# Tuning an antibody Fv against a Mesotoga acyl dehydratase

The target is an acyl dehydratase from Mesotoga: MKFEDFFVGQSFSTRRKITAEMVDSFANLTGDRNPVHTDEEFARKSRFGRRIAHGMLSVGIISAILGNEFPGPGSIYMKQEVRFLKPIFLEEEVLITIEILEIKVEKKRLSVRTTVEKNNGEMAVDGEALLLFEGE

The starting Fv, with its heavy chain (HC) and light chain (LC) each numbered sequentially: VH: QVQLQQSGPELVKPGASVKMSCKASGYTFTDYLIGWVKQRTGQGLEWIGEIYPGKGVAYYNEKFKDKATLTADKSSNTAYMQLSSLTSEDSAVYFCARKDRELGYAMGYWGQGTTVTVSS VL: DIELTQSPASLSASVGETVTITCRASGNVFTHLAWYQQKQGKSPQLLVYKASNLADGVPSRFSGSGSGTQYSLKINSLQPEDFGSYYCQHLVTQPQYTFGGGTKLEIK

A model of the two together, with the target as the first chain:
């Protein structure tokens, strides 16, 4: 992807399933073992009723999409704002969308909206990233 | 106020190419994607692809990537579709439509269609 | 690729009846689904976007619903101008914004 090929309103969407294995691996990797994520019985008694994914796992997945797919290789994360609006349950499929909000040509920067939608269209994660694009 | 005016009917021979137009008015042409849709007589709608007129960037349904070429001319507010290597399967009505981000990228405004007839 | 299956393919109904048309997706479309009406010899017109939002000027007797892989268009108190063809379309993943096969609604 060349920087000059990007345009405001350009978007990319991809589906991801949030698995128990991903959540357990994230807990082990980061040390975030809050029992709402890791303990089935604790989560069942919680306000959520089931185990939920770490909010930050979703941001990690967004980061991977930004770097691997859209805008793709050459993307350098400068800033990420995020709101966690709804829980994401284990084994839930979500839709992740990246949308270009603004292009700053002289600095080769992109502002992008980063969202995670649940099956019913509810927004689970809504955020905005600022990227430097050093790709082609 | 938003209008998409498509070019008139085309009668063409097998193996030839045809280029049709979709002239936009009543809005800023470069702010919206233009989608293209095929409909054969008595058949349903098929998605061909879309173009961003500001940069001329187009995305194609895999089925049509070797059949259709989408372009745009900002100075005339006109989007174009060229169909190549025509066969009887290409005989259809072709629509252009404006996609609106606020409508979830659904097509809120449609051209009247261009009829292409491929005769042997 | 996500395929959309509309049911029924054709439907006969009388003025004043309530009808429901369904659209089943082969994969999750996350409410990124539109409905179009096409009268014979005319261009399609947008009825519903994002599964349940009525486009401007669309009568309130139309309603869309659904999530995941199952979606419906309901027409309450069918009027003479409602006869025609109806298409669903998903808008989830570029570049394959496929349409359903259509439902032809005819007067009984």
């Amino acid at each position: 992807m060349k920087f000059e090929d990007f345009f405001v309103g350009q978007s990319f969407s991809t589906r991801r399933k949030i698995t128990a294995e991903m959540v357990d691996s994230f807990a082990n990797l980061t040390g975030d073992r809050n029992p709402v994520h890791t303990d089935e019985e604790f989560a069942r008694k919680s306000r959520f009723g089931r185990r939920i994914a770490h909010g930050m796992l979703s941001v990690g997945i967004i980061s991977a999409i930004l770097g691997n797919e859209f805008p793709g290789p050459g993307s350098i994360y400068m800033k990420q704002e995020v709101r966690f609006l709804k829980p994401i349950f284990l084994e839930e499929e979500v839709l992740i969308t990246i949308e270009i909000l603004e292009i700053k040509v002289e600095k080769k920067r992109l502002s992008v909206r980063t969202t995670v939608e649940k099956n019913n269209g509810e927004m689970a994660v809504d955020g905005e990233a600022l990227l430097l694009f050093e790709g082609e | 106020q938003v209008q998409l005016q498509q070019s008139g009917p085309e009668l063409v021979k097998p193996g030839a190419s045809v280029k049709m137009s979709c002239k936009a008015s009543g809005y800023t042409f470069t702010d919206y994607l233009i989608g293209w849709v095929k409909q054969r007589t008595g058949q349903g709608l098929e998605w061909i692809g879309e173009i961003y007129p500001g940069k001329g960037v187009a995305y194609y349904n895999e089925k049509f990537k070797d059949k259709a070429t989408l372009t745009a001319d900002k100075s005339s507010n006109t989007a174009y579709m060229q169909l190549s290597s025509l066969t009887s399967e290409d005989s259809a009505v072709y629509f252009c439509a404006r996609k609106d981000r606020e409508l979830g990228y659904a097509m809120g405004y449609w051209g009247q269609g261009t009829t292409v007839t491929v005769s042997s | 690729d996500i395929e959309l299956t509309q049911s029924p393919a054709s439907l006969s109904a009388s003025v004043g009846e309530t009808v429901t048309i369904t659209c089943r997706a082969s994969g999750n479309v996350f409410t990124h689904l539109a409905w179009y009406q096409q009268k014979q010899g005319k261009s399609p017109q947008l009825l519903v976007y994002k599964a349940s939002n009525l486009a401007d000027g669309v009568p309130s007797r139309f309603s869309g619903s659904g999530s995941g892989t199952q979606y419906s268009l309901k027409i309450n108190s069918l009027q003479p101008e409602d006869f025609g063809s109806y298409y669903c379309q998903h808008l989830v993943t570029q570049p394959q914004y496929t349409f359903g096969g259509g439902t032809k609604l005819e007067i009984k």

All structures and effects on binding here are computed rather than measured, and each outcome reflects how a predicted interface is scored.

## Trial 1

Q: What does LC Q94F, an aromatic ring in place of an amide in CDR-L3, do to the starting design?

A: Computed binding goes down. LC Gln94 only grazes target Ser11, and the phenylalanine finds no lasting partner. A large hydrophobic group probably has little to gain at this polar edge. The starting design remains the baseline.

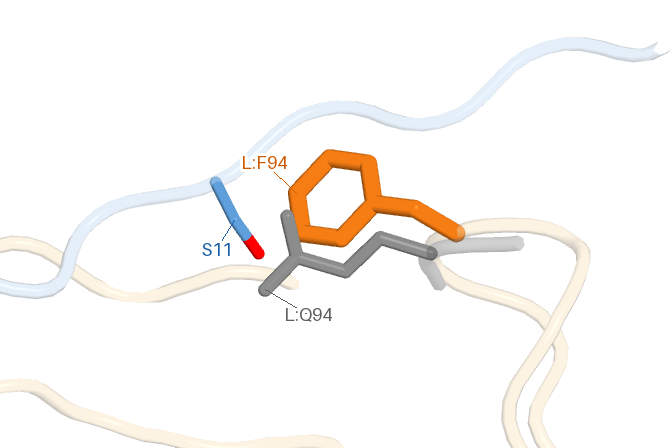
LC Q94F near target Ser11, with the old side chain gray, the new one orange and target residues blue. Only one of the repeated predictions is pictured each time, with dashes for its possible hydrogen bonds; the description keeps to bonds found in a majority of the models.

## Trial 2

Q: What happens when HC Y52F and A58T in CDR-H2 are combined with LC T93M in CDR-L3?

A: Computed binding goes up sharply, and all three substitutions enter the baseline. LC Thr93 hardly reaches target Ser13, whereas the longer methionine lies against Ser13 and Thr14. HC position 52 sheds its hydroxyl but still rests on target Phe7, and HC position 58 makes no consistent contact in either form. Improved packing is a plausible cause, though this trial cannot divide the credit.

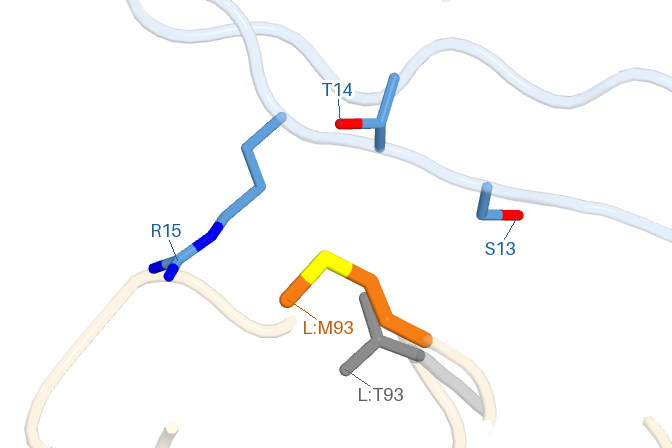
LC T93M beside target Ser13, Thr14 and Arg15.

## Trial 3

Q: How does the baseline respond to LC F30L and T31I in CDR-L1, together with LC V92R in CDR-L3?

A: The variant is far inferior by the score. In the baseline, LC Phe30 nestles among target Arg15, Glu93, Val94, Leu95, Lys118 and Asn119, while LC Thr31 meets target Asn120 and LC Val92 meets target Leu95. The variant cannot be placed reliably on the target, so its contacts are unknown and no single substitution can be blamed.

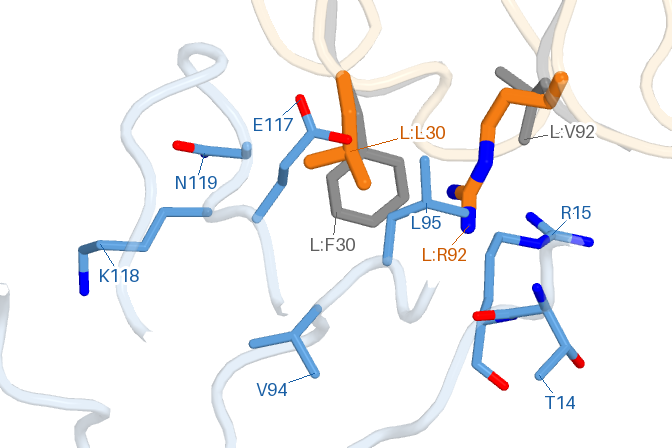
LC F30L and V92R, overlaid on the baseline pose near target Arg15, Val94 and Leu95.

## Trial 4

Q: What is the effect of LC F30N on its own?

A: Computed binding drops steeply, and the predicted pose is uncertain. This time the loss belongs to one substitution. A small polar amide probably cannot replace a ring that covers target Val94, Leu95 and the nonpolar stretches of the neighboring residues.

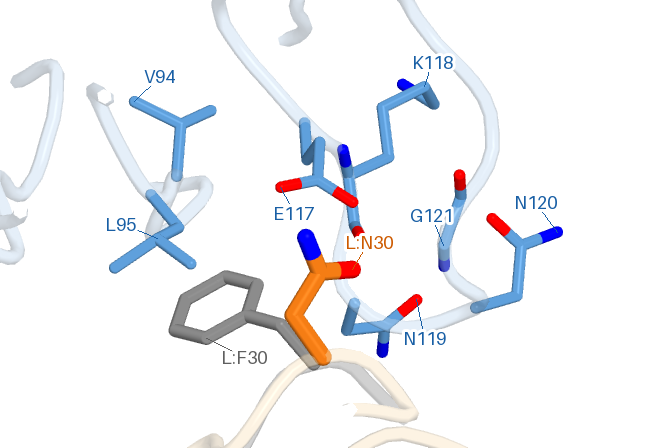
LC F30N, overlaid on the baseline pose near target Val94, Leu95 and Asn119.

## Trial 5

Q: What follows from pairing HC Y59H in CDR-H2 with LC F30L?

A: By the score, the pair is far inferior. HC Tyr59 donates or accepts a hydrogen bond with target Gln10 in the baseline, and a shorter histidine may not span that gap. Leucine keeps LC position 30 hydrophobic but lacks the ring's broad face. No dependable pose emerges, so either or both could be responsible.

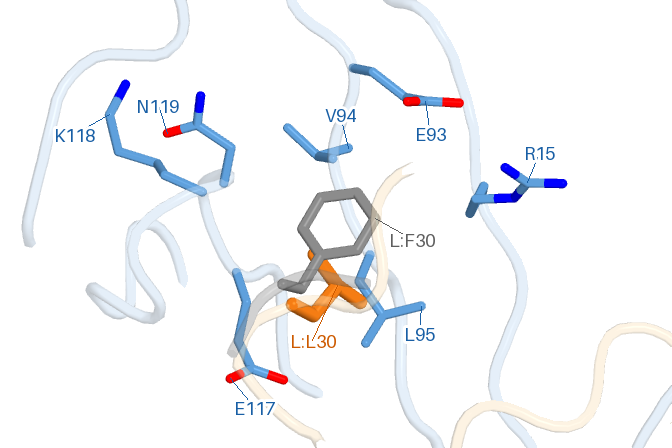
LC F30L, overlaid on the baseline pose near target Arg15, Leu95 and Lys118.

## Trial 6

Q: Does it matter if HC F52Y restores the original tyrosine?

A: Yes, computed binding goes down. Both rings sit against target Phe7, although the variant loses a separate contact between LC Ile2 and target Arg15. The hydroxyl gains no hydrogen bond to the target and may be costly to accommodate beside a hydrophobic partner. This suggests that HC Y52F contributes to the gain in trial 2, and HC Phe52 stays.

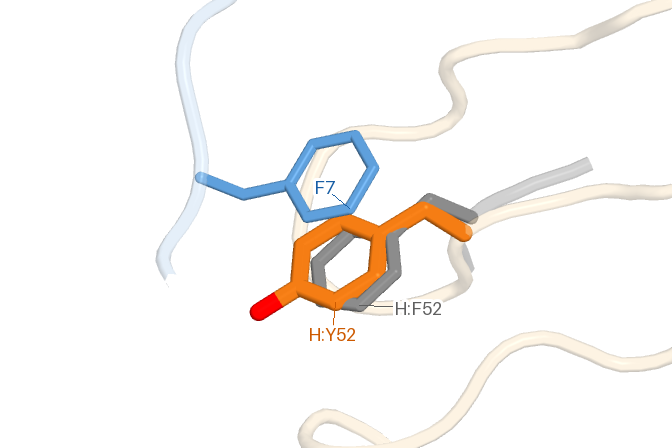
HC F52Y beside target Phe7.

## Trial 7

Q: How do HC F52Y, HC K55L and LC F30H fare together?

A: Computed binding falls a long way, and the Fv has no trustworthy placement. In CDR-H2 of the baseline, HC Lys55 hydrogen-bonds to the backbone of target Glu4 and Phe6, which a leucine side chain cannot do. Histidine brings a smaller, more polar ring to LC position 30. Either may add to the known cost of HC Tyr52.

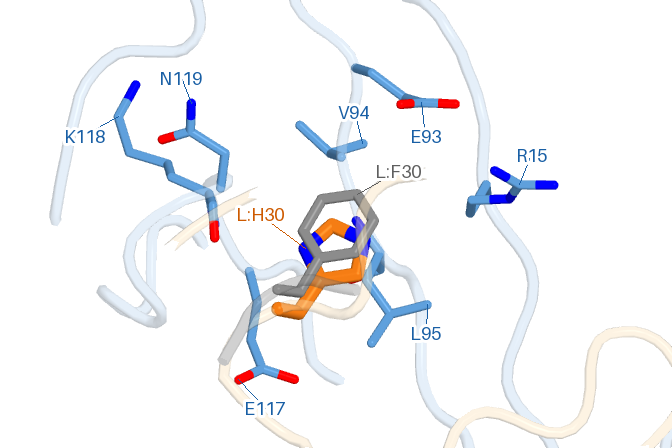
LC F30H, overlaid on the baseline pose near target Val94, Leu95 and Lys118.

## Trial 8

Q: What comes of HC L33Y in CDR-H1, combined with HC F52L and LC M93L?

A: This design is inferior by the score. HC position 33 still only brushes target Phe7, and HC Leu52 still leans on that ring. LC Leu93 contacts target Arg15 instead of Ser13 and Thr14.

Elsewhere, HC Lys55 gains contact with target Phe7 but loses its bond to the Phe6 backbone. HC Val57 leaves target Asp5, and HC Tyr59 loses its bond to target Gln10. A disturbed CDR-H2 may explain the decline.

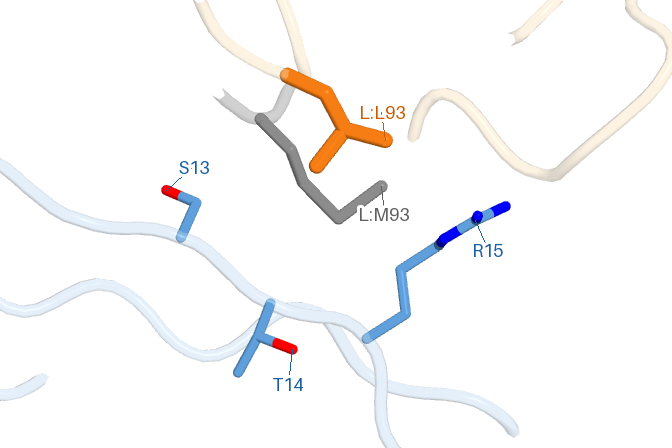
LC M93L beside target Ser13, Thr14 and Arg15.

## Trial 9

Q: What do two polar substitutions, HC V57N in CDR-H2 and LC F30S, produce?

A: They send computed binding far down and leave the pose unresolved. HC Val57 normally lies against target Asp5 and Phe7, so both substitutions remove nonpolar surface from the interface. The result agrees with LC F30N in trial 4, but the share due to HC V57N is unknown.

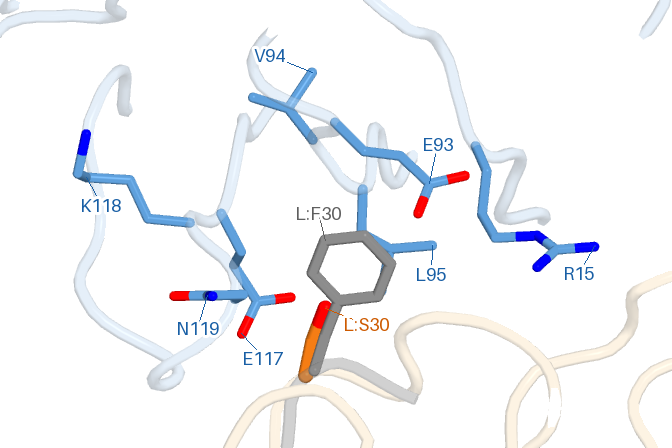
LC F30S, overlaid on the baseline pose near target Val94, Leu95 and Asn119.

## Trial 10

Q: What happens when HC F52Y is accompanied by LC M93H?

A: The combination is inferior by the score. LC His93 exchanges methionine's contacts with target Ser13 and Thr14 for packing and a hydrogen bond with Arg15. HC Tyr52 stays on target Phe7, while LC Val92 parts from target Leu95. Since HC F52Y lowers computed binding by itself, the histidine is not necessarily harmful.

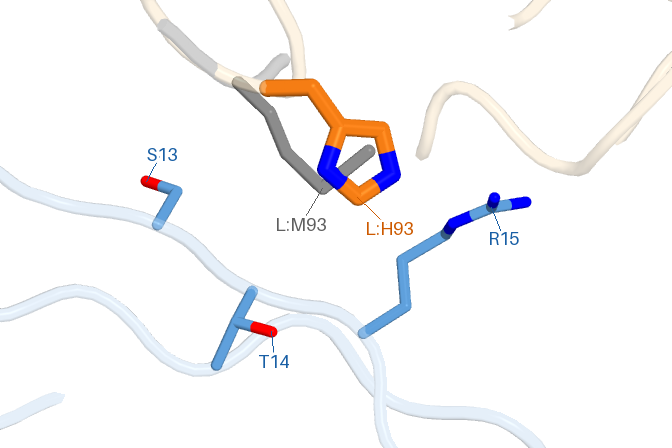
LC M93H beside target Ser13, Thr14 and Arg15.

## Trial 11

Q: And if HC F52Y is paired with HC V57I?

A: Computed binding goes down heavily. Both residues keep their partners, target Phe7 for HC Tyr52 and target Asp5 and Phe7 for HC Ile57. LC Lys50 even gains a salt bridge to target Glu117. However, HC Lys55 loses its bond to the target Phe6 backbone, and LC Ile2 and Val92 lose target Arg15 and Leu95, respectively. The fall exceeds that of HC F52Y alone, suggesting that the extra methyl group shifts the fit, at least alongside tyrosine.

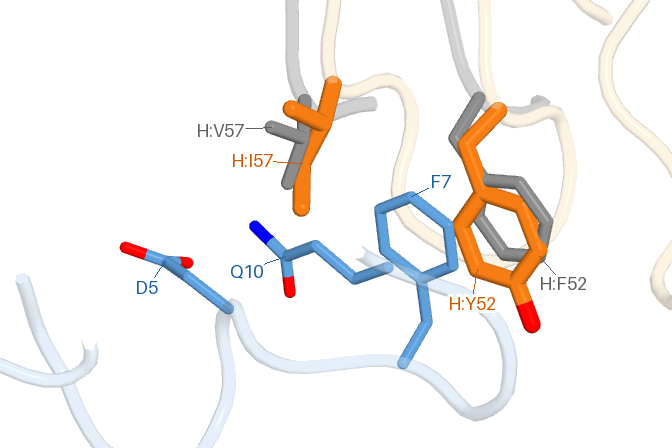
HC V57I and F52Y near target Asp5, Phe7 and Gln10.

## Trial 12

Q: What does a positive charge in CDR-L1, introduced by LC N28R, do?

A: It makes the design far inferior by the score. LC Asn28 rests against target Asn119. Arginine keeps that contact, adds a hydrogen bond to it and forms a salt bridge with target Glu93. These contacts do not explain the loss, a reminder that added polar bonds need not improve a prediction. The baseline is still the design from trial 2.

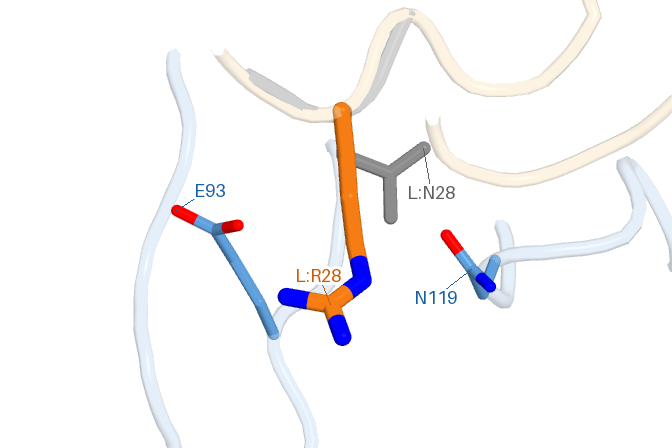
LC N28R beside target Glu93 and Asn119.

## Trial 13

Q: How does HC G104Y, which adds a large side chain to CDR-H3, affect the design?

A: Computed binding goes up, and HC Tyr104 joins the baseline. Neither glycine nor tyrosine consistently touches the target. Elsewhere, LC Lys50 gains a salt bridge with target Glu117, while LC Val92 loses its packing on target Leu95 and LC Met93 loosens from target Ser13. The benefit appears indirect, perhaps because replacing a flexible glycine restricts the loop.

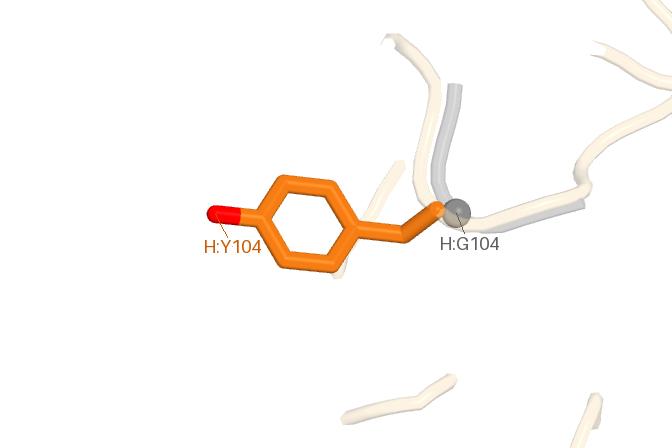
HC G104Y, with no target residue near enough to be drawn.

## Trial 14

Q: What if HC K55L and Y59F make CDR-H2 more hydrophobic?

A: The result is far inferior by the score, with no reliable predicted pose. The substitutions remove the amine that bonds to the backbone of target Glu4 and Phe6 and the hydroxyl that bonds to target Gln10. These polar links probably help position the loop around target Phe7, though their separate importance is untested.

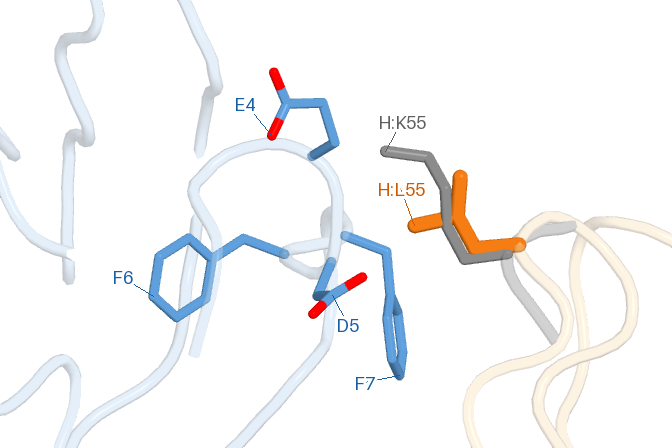
HC K55L near target Glu4, Asp5, Phe6 and Phe7.

## Trial 15

Q: How do the larger aromatic residues of HC L33F and LC F30W fare?

A: Computed binding declines sharply. HC Phe33 now presses on target Phe7, which leucine only skims. LC Trp30 covers much of the old patch, reaches target Glu117 and bonds to the target Lys118 backbone. LC Asn28 gains hydrogen bonds to target Asn119, and HC Lys55 gains contact with target Phe7.

Yet HC Lys55, Val57 and Tyr59 lose their respective links to target Phe6, Asp5 and Gln10. The same losses appear in trial 8, which also places a ring at HC position 33. Bulk there may displace CDR-H2, but neither trial isolates it.

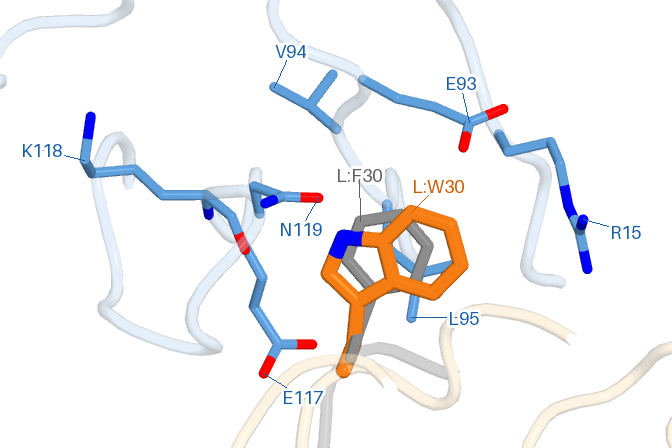
LC F30W among target Arg15, Leu95, Glu117, Lys118 and Asn119.

## Trial 16

Q: What is the effect of two new charges, HC Y105K in CDR-H3 and LC M93E in CDR-L3?

A: The variant is superior by the score, and both substitutions are kept. HC Tyr105 hydrogen-bonds to target Glu99 and the Gly9 backbone, whereas lysine bonds to target Ser11. LC Met93 by now only grazes target Ser13, but glutamate lies against target Thr14 and engages Arg15 through a salt bridge and a backbone hydrogen bond.

LC Val92 also gains contact with target Arg15, as does HC Lys55 with target Phe7. Charge pairing is a plausible source of the gain, although the two substitutions are not tested separately.

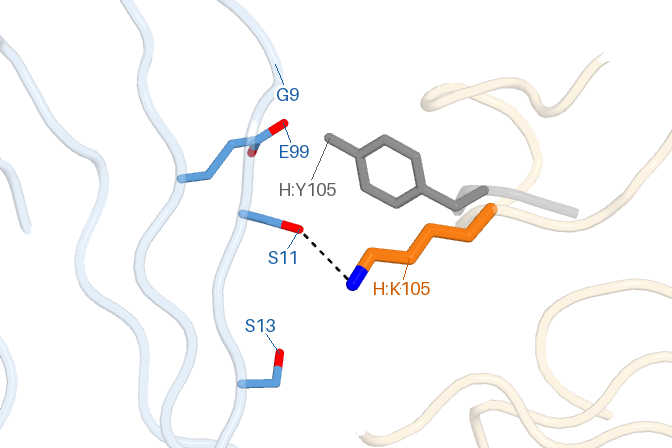
HC Y105K near target Gly9, Ser11, Ser13 and Glu99.

## The final design

The best design is that of trial 16, far superior to the start by the score and with a confidently predicted interface. It carries HC Y52F, A58T, G104Y and Y105K, plus LC T93E.

Its sequence is: VH: QVQLQQSGPELVKPGASVKMSCKASGYTFTDYLIGWVKQRTGQGLEWIGEIFPGKGVTYYNEKFKDKATLTADKSSNTAYMQLSSLTSEDSAVYFCARKDRELYKAMGYWGQGTTVTVSS VL: DIELTQSPASLSASVGETVTITCRASGNVFTHLAWYQQKQGKSPQLLVYKASNLADGVPSRFSGSGSGTQYSLKINSLQPEDFGSYYCQHLVEQPQYTFGGGTKLEIK

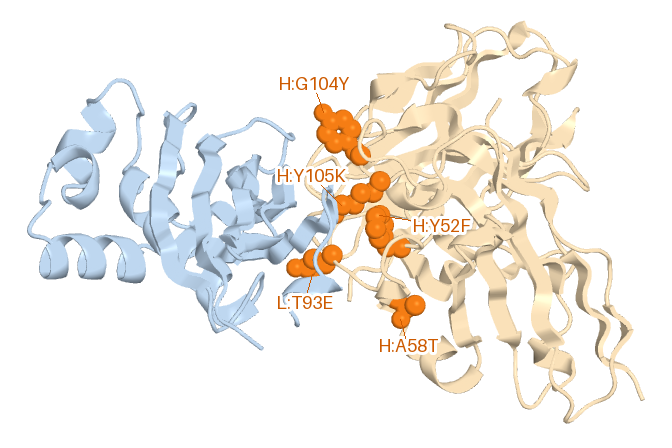
The final complex, with the target pale blue, the binder pale orange and side chains that differ from the start as orange spheres.

## What this target wants from a binder

The predictions favor two phenylalanine anchors. LC Phe30 covers the patch around target Val94 and Leu95, and every variant replacing it fares far worse, although only asparagine is tested alone. HC Phe52 meets target Phe7 and is preferred there to tyrosine.

Around target Phe7, the favored designs keep a compact HC Val57, along with HC Lys55 and Tyr59 for hydrogen bonds to the nearby target backbone and Gln10. The best design also matches charges, pairing HC Arg101 with target Glu99, LC Lys50 with target Glu117 and LC Glu93 with target Arg15. In CDR-H3, tyrosine is favored over glycine at HC position 104, and lysine is accepted at HC position 105 alongside LC Glu93.

The predictions argue against arginine at LC position 28 and, less directly, against extra bulk at HC positions 33 and 57 or stripping the polar groups from HC positions 55 and 59. They generally favor adding contacts while preserving both anchors and the CDR-H2 hydrogen bonds.